# Side-chain substitutions in a minibinder against a bacterial DUF2442 protein

The site on this bacterial DUF2442 domain-containing protein posed a problem of mixed chemistry. Acidic side chains, which are costly to remove from water, lay beside aromatic rings and prolines, which favor burial. An 85-residue minibinder had to accommodate both on one face. All structures were modelled, and every effect on binding is a prediction rather than a measurement.

Target sequence: MPSLVAVSALPSYYLQVSYEDGTTGKVNLSHLVGQGVFSAWQDVSFFNQVKVGEFGELTWGQGIDLCPDALYLQLTGKSPEEVFPGSSLNSHA

Starting binder: RRIVIRAWPVADGWYSLRFRDVDDPDSPAEYARLYAEPPDENGYIPFPFVLPGEPEVAIRARDLDDFVRALREEYPDFEFELVLR

Computed backbone of the complex, before any changes:
Amino acid sequence: MPSLVAVSALPSYYLQVSYEDGTTGKVNLSHLVGQGVFSAWQDVSFFNQVKVGEFGELTWGQGIDLCPDALYLQLTGKSPEEVFPGSSLNSHA
Amino acid sequence: RRIVIRAWPVADGWYSLRFRDVDDPDSPAEYARLYAEPPDENGYIPFPFVLPGEPEVAIRARDLDDFVRALREEYPDFEFELVLR
């Protein structure tokens, strides 16, 4: 599974994301604004502070984060079976 | 010794799992990135788990809470914290 290498905020609650395999794209997060912990994004300067966290996640701090693997599947249209190893991976490194 | 398990649901009932040893200051932010497939017909998931330097194992459990319960039983000297998003 490729790692997230870059993220930046765009207008209208879009994010530009880039992955180590060269995959790039824009993700629309406007539908989440004002919901639960994402009410903090109503402050656009806070939304603009998104970064790649220590765990490779998309993070705004304060416990607000998103899964990079979910965004990768959304951008590529791939299924988990195409990109994730199966549960039968007792395989060797 | 304390392991944090960060979990996010992803597409089609899969989970993305990331494991961190929070008491090792020299460890990377995560020591493992694993993926759990959706439940079988009987409602069980073969959750992957690994300790640093050990072979990966599968722990059959019904959900994430059951997975953590099973880990605590198998590894009583460890503390496990689940962070589900």

Substitutions always refer to the binder. Each candidate was built on the current lead, initially the starting design, and compared with it.

## R33W/P52E

R33W/P52E yielded a binder predicted to grip the target more firmly than the starting design. On the binder's third strand, R33 had hydrogen-bonded to target S3, whereas W33 lay against target F84 and P85 and bonded to the P85 backbone. An indole suits such nonpolar rings while still offering a hydrogen-bond donor. Loop position 52 made no lasting contact in either form.

The binder also shifted, so that its Y35 left target M1 and its D12 left target P80 and the like-charged E81. Relief of that repulsion may have contributed. Both substitutions were carried forward.

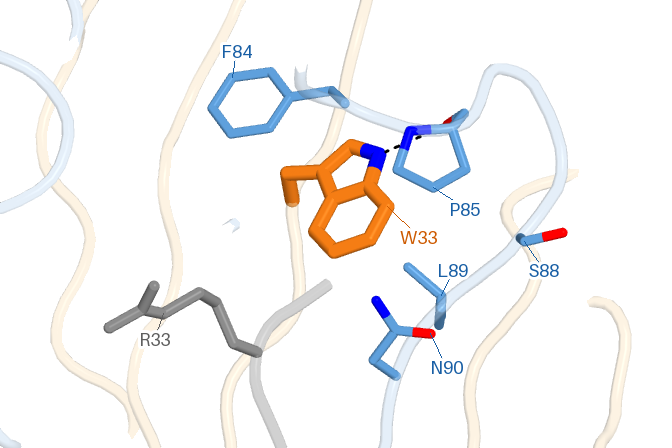
R33W near target F84 and P85, with the old binder laid onto the new pose; old side chains are gray, new ones orange and target residues blue. The close-ups each come from a single predicted structure, whose polar contacts are dashed; the text goes by what most predictions agree on, which may be fewer bonds.

## R6K/E81V

R6K/E81V was computed to bind more strongly than the current lead. On the first strand, R6 had rested on target F55 and formed a salt bridge with D65. K6 kept both interactions and, in a shifted pose, also paired with target E57. Binder position 81, on the sixth strand, stayed clear of the target. A lysine shared between carboxylates was a plausible source of the gain, although it was not tested alone. Both substitutions were retained.

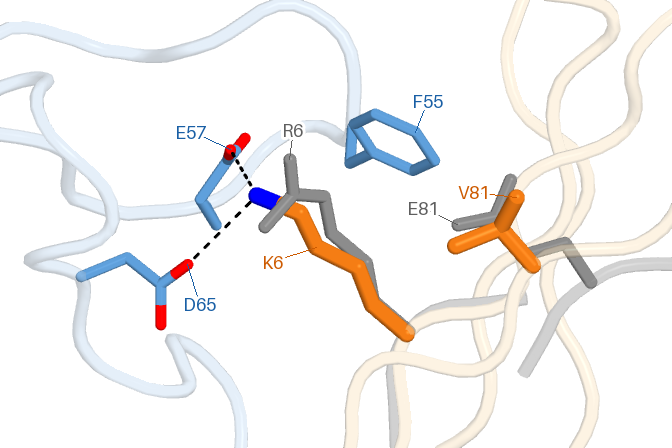
R6K/E81V, shown with target F55, E57 and D65.

## R20H/E30L

Under R20H/E30L, predicted affinity went down. R20, on the second strand, had lain against target E54 and F55 and formed a salt bridge with E54. Histidine, shorter and mostly neutral, kept only the F55 contact. Position 30, on the third strand, had no steady partner in either form, but the pose moved and binder V10 lost target C67. The missing ion pair may explain the decline, and the lead was unchanged.

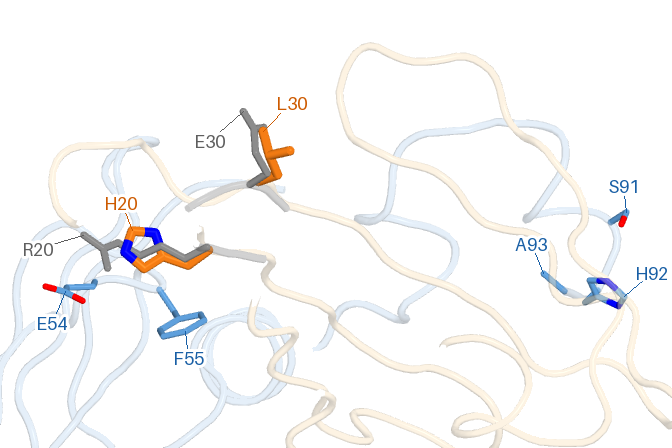
R20H/E30L, shown with target E54, F55 and S91 to A93.

## R18L/R85M

The calculation for R18L/R85M gave much weaker binding. In the lead, second-strand R18 bonded to the backbone of target F55 and paired with D69, while C-terminal R85 bonded to the backbone of target G63 and paired with D65. Leucine and methionine side chains supply neither charge nor hydrogen-bond donors, which probably mattered on this acidic surface. The candidate could not be placed reliably on the target and was discarded.

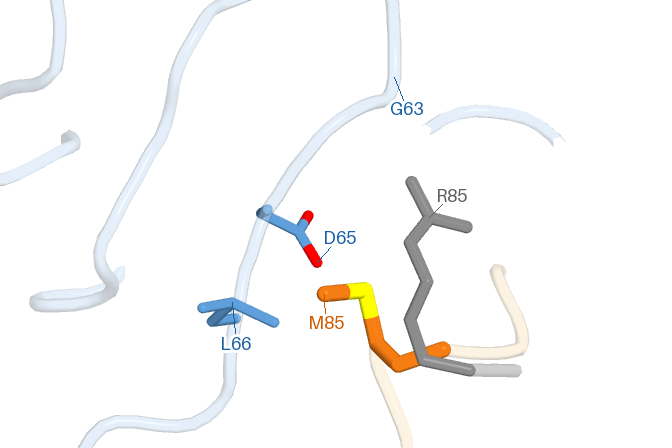
R85M near target G63, D65 and L66, with the variant laid onto the earlier design's pose.

## R1S/E74R

The R1S/E74R variant was expected to bind more tightly than the current lead. Neither position, on the first strand and in the helix respectively, engaged the target steadily before or after. The contacts therefore left the improvement unexplained. This candidate became the lead.

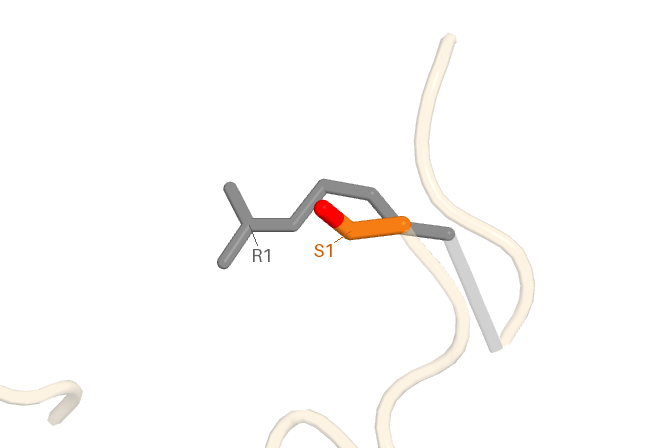
R1S, with no target residue close enough to be drawn.

## Y31P/P48T/V50A/F78V

The modelled complex with Y31P/P48T/V50A/F78V held together more tightly than that of the current lead. P31, on the third strand, gave up the tyrosine's hydrogen bond to target S3. The other positions, on the fourth and sixth strands, made no lasting target contact.

Elsewhere, binder E52 gained a bond to the backbone of target M1 and R85 settled against target G63, while W33 lost contacts with target M1 and D69 that it had made in the preceding lead. An indirect adjustment of the binder's sheet was possible, but no single substitution could be credited. All four were carried forward.

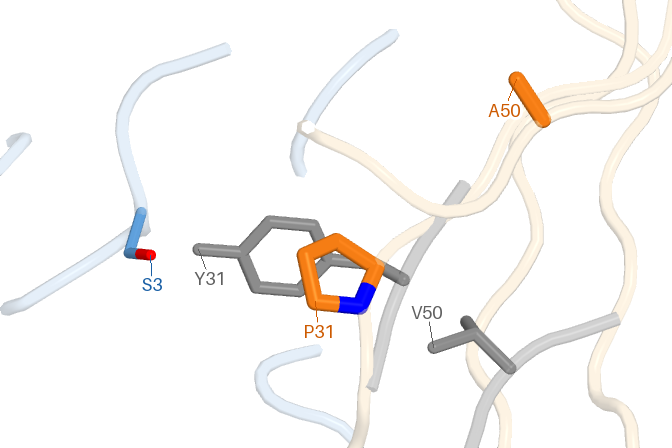
Y31P/V50A, shown with target S3.

## W8R/W14R

W8R/W14R produced a binder predicted to hold the target far less firmly. First-strand W8 had covered target E57 and D65 through P68, with a hydrogen bond to D65. Second-strand W14 had rested on target P80, E81, F84 and L89. With arginines, no dependable pose emerged, suggesting that positive charge could not replace broad aromatic surfaces even beside acidic residues. The lead was kept.

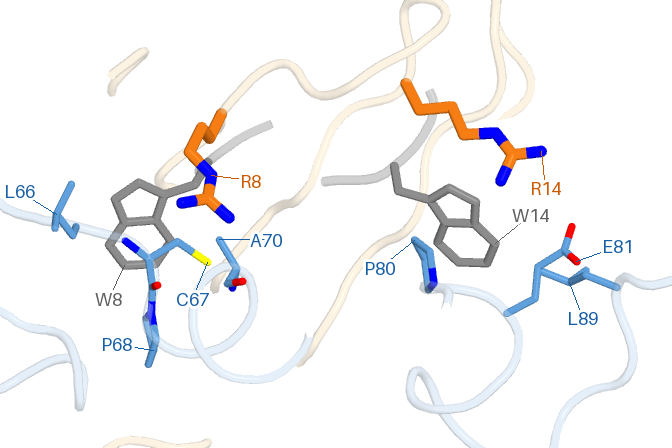
W8R/W14R near target L66 to P68, P80, E81 and L89, with the variant laid onto the earlier design's pose.

## E37M/E52L

E37M/E52L was computed to bind about as strongly as the current lead. In the binder's loops, M37 lost a marginal contact with target A93, and L52 exchanged the glutamate's backbone hydrogen bond for nonpolar contact with target M1. The exchange appeared roughly even, and neither substitution was adopted.

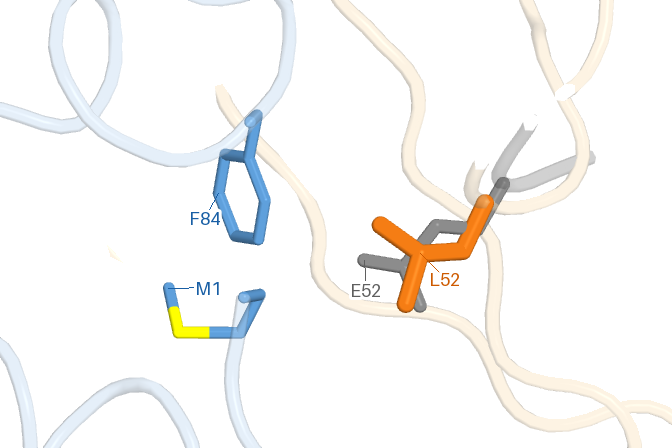
E52L beside target M1 and F84.

## Y15W/R85W

With Y15W/R85W, predicted affinity fell sharply. Second-strand Y15 had only grazed target F84, and W15 made no steady contact. W85 merely brushed target G63 and D65, losing the arginine's hydrogen bond and salt bridge. This was the likelier cause, since a neutral ring cannot balance a carboxylate's charge. Binder E56 gained a hydrogen bond to target S88, but the candidate was set aside.

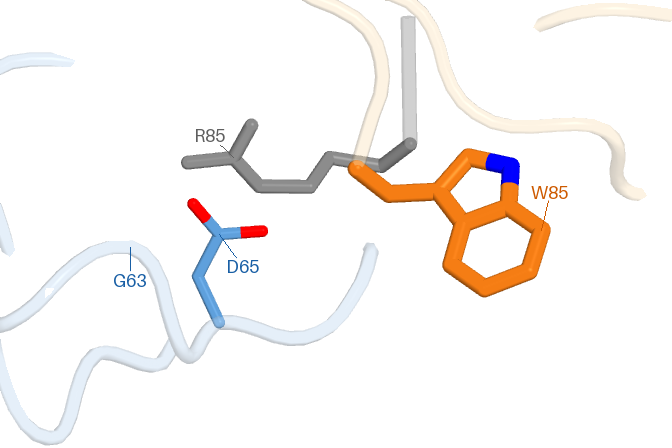
R85W beside target G63 and D65.

## W8N/R18K

Modelling of W8N/R18K indicated far weaker binding. The small, polar N8 touched only target C67, abandoning most of the surface covered by tryptophan. K18 still lay on target F55 and paired with D69, but lacked the bond to the F55 backbone. Preserving charge at position 18 was thus insufficient in this pair, although the losses could not be separated. The lead stood.

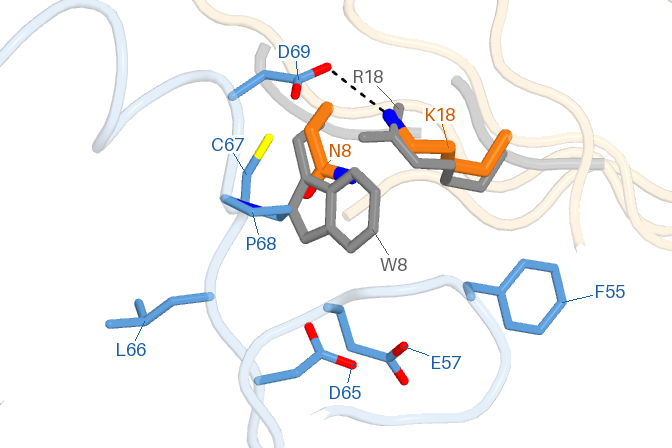
W8N/R18K, shown with target F55, E57 and D65 to D69.

## E37Q/E52M

The E37Q/E52M variant was expected to bind about as tightly as the current lead. Q37 lost the faint contact with target A93. The flexible M52 lay against target M1 and F84 in place of the backbone hydrogen bond. The added nonpolar contact brought no evident advantage, and the pair was not kept.

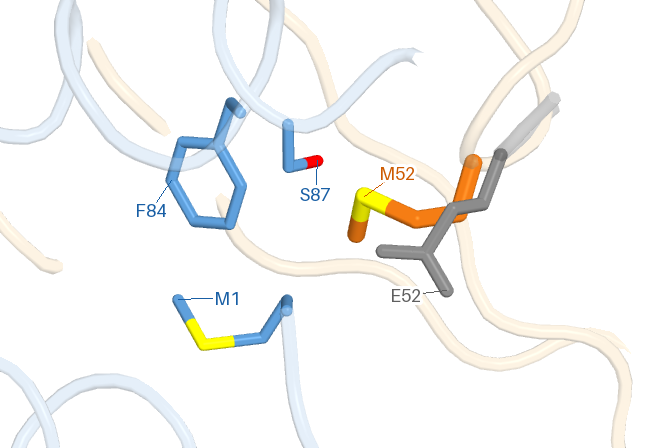
E52M near target M1, F84 and S87.

## K6Y/A58I

The complex with K6Y/A58I was predicted to be weaker than that of the current lead. Y6 still rested on target F55 but could not reproduce the lysine's salt bridges to E57 and D65, a likely reason for the decline. Position 58, on the fifth strand, remained out of contact. Binder E56 gained hydrogen bonds and packing at target S88, apparently without compensating. The lead was unchanged.

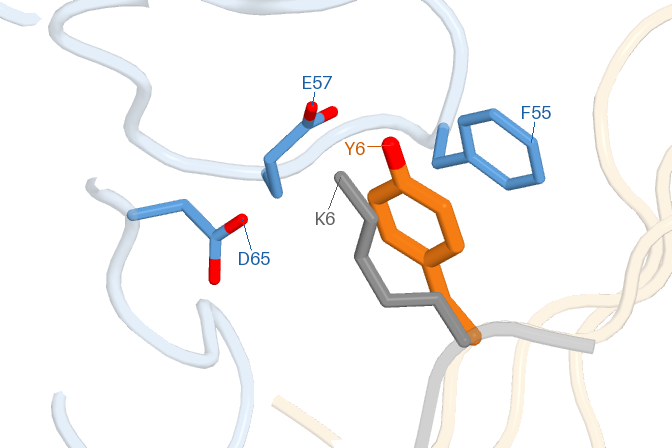
K6Y beside target F55, E57 and D65.

## R18D/R85E

R18D/R85E gave a binder expected to grip the target far less firmly, and no credible pose was found. The substitutions put carboxylates where arginines had paired with target D69 and D65. Attraction presumably became repulsion, and the donors for the target's F55 and G63 backbone were also removed. The candidate was discarded.

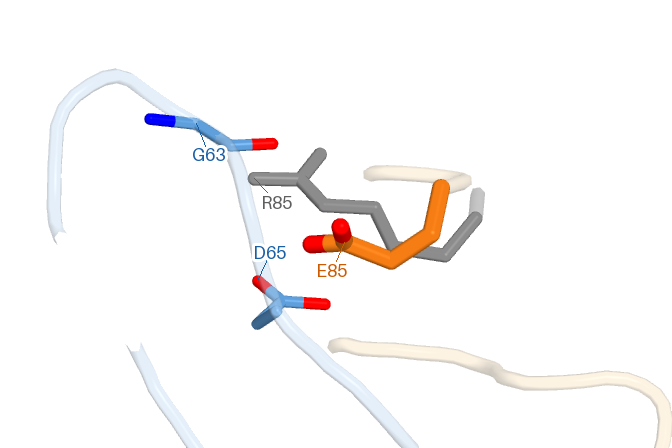
R85E near target G63 and D65, with the variant laid onto the earlier design's pose.

## K6Y/V81E

K6Y/V81E was calculated to bind more weakly than the current lead. Y6 again kept target F55 and forfeited the salt bridges, while binder W8 and R85 lost their packing against target D65. The restored glutamate at binder position 81 had no steady partner. A similar decline with two different companions implicated the tyrosine, and neither substitution was retained.

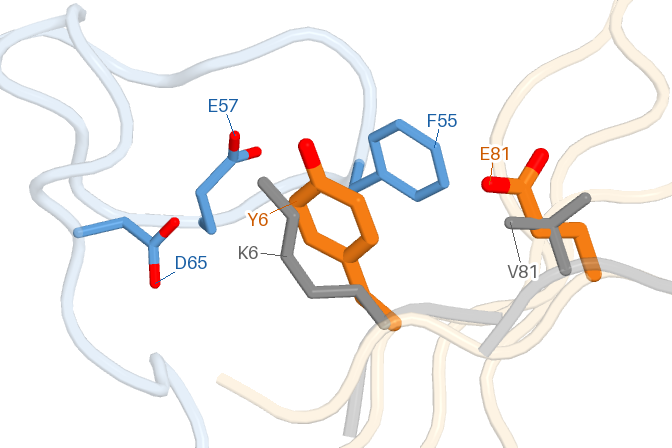
K6Y/V81E, shown with target F55, E57 and D65.

## K6D/E56K

Under K6D/E56K, computed affinity dropped steeply. D6 lost the lysine's hold on target F55, E57 and D65, probably repelled by the acids. Binder loop residue E56 had skimmed target S87 to L89, whereas K56 lay on F84. The pose shifted, separating binder V4 from target F55 and binder W8 from target D65 and P68. The disturbance therefore spread along the first strand, and the lead was kept.

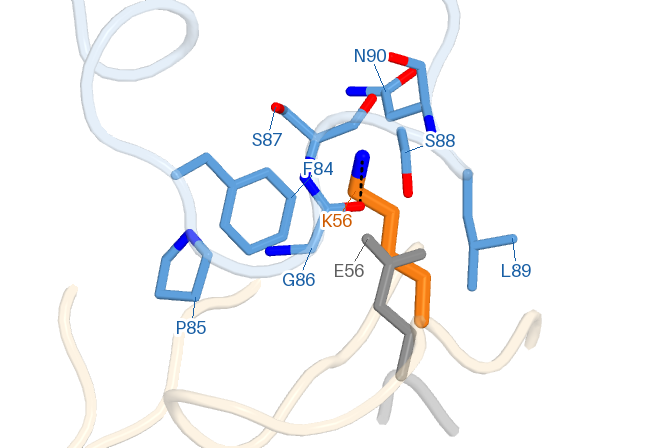
E56K beside the target segment from F84 to N90.

## A29P/E52M

A29P/E52M left predicted binding essentially unaltered. In a binder loop, P29 rested on target F55 as alanine had, consistent with either compact side chain sufficing. M52 again traded the backbone hydrogen bond for contact with target M1 and F84. Neither substitution was carried forward.

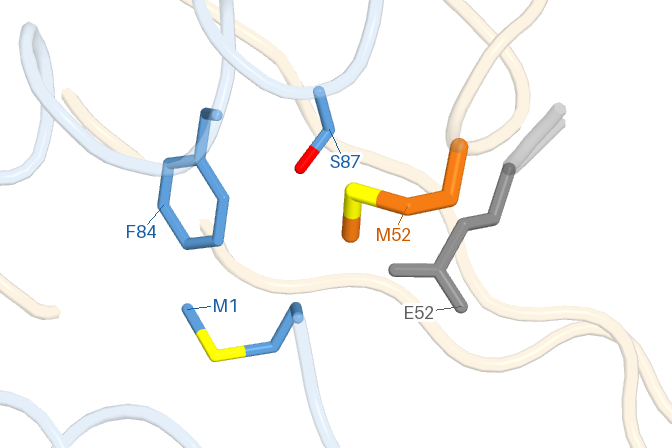
E52M, shown with target M1, F84 and S87.

## W8D/S16A/R20E/W33R

The W8D/S16A/R20E/W33R variant was expected to bind far less tightly than the current lead. D8 replaced a broad ring with an acid near target E57 and D65, and E20 reversed the charge that had paired with target E54. Second-strand A16 lacked the hydroxyl that had bonded to target D69, and R33 removed the indole from target F84 and P85. With no trustworthy pose, the loss could not be apportioned, and the candidate was dropped.

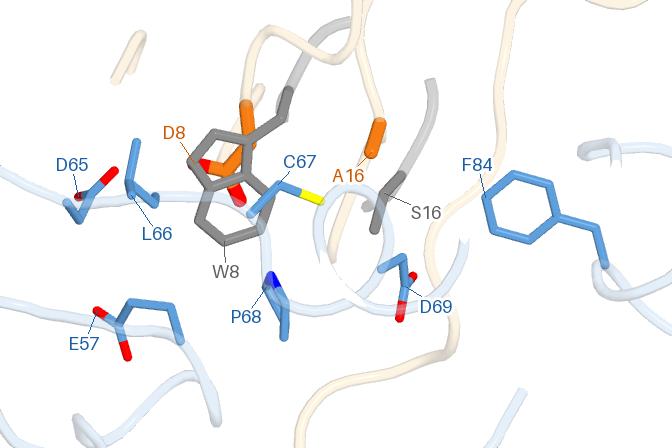
W8D/S16A near target E57, D65 to D69 and F84, with the variant laid onto the earlier design's pose.

## The resulting design

The best design overall was the lead established by Y31P/P48T/V50A/F78V, which also carried R33W/P52E, R6K/E81V and R1S/E74R. It was predicted to bind far better than the starting design, with a confidently modelled interface.

Final binder: SRIVIKAWPVADGWYSLRFRDVDDPDSPAEPAWLYAEPPDENGYIPFTFALEGEPEVAIRARDLDDFVRALRERYPDVEFVLVLR

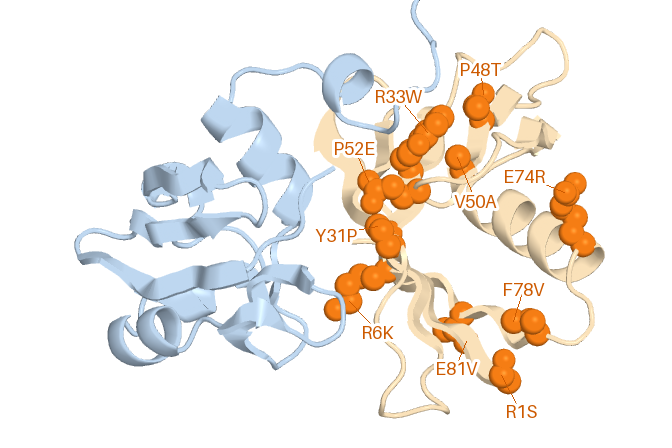
The whole final complex, with the target pale blue, the binder pale orange and side chains that differ from the start as orange spheres.

## What the target asked of a binder

The predictions favored positive side chains opposite the target's acids: binder K6 at E57 and D65, R18 at D69, R20 at E54 and R85 at D65. Binder R18 and R85 also donated hydrogen bonds to the target backbone, and S16 supplied a hydroxyl to target D69.

Large aromatic side chains were favored alongside these charges, with binder W8 over target D65 to P68, W14 across P80, F84 and L89, and W33 on F84 and P85. Binder V4, V10, A11 and A29 added compact nonpolar contacts, though they were little tested. Binder positions 37 and 52 tolerated both polar and nonpolar residues.

Because substitutions came in groups, these individual roles remained inferences. Taken together, the predictions argued against neutral or acidic replacements at binder positions 6, 18, 20 and 85, and against exchanging the interface tryptophans for small or charged side chains.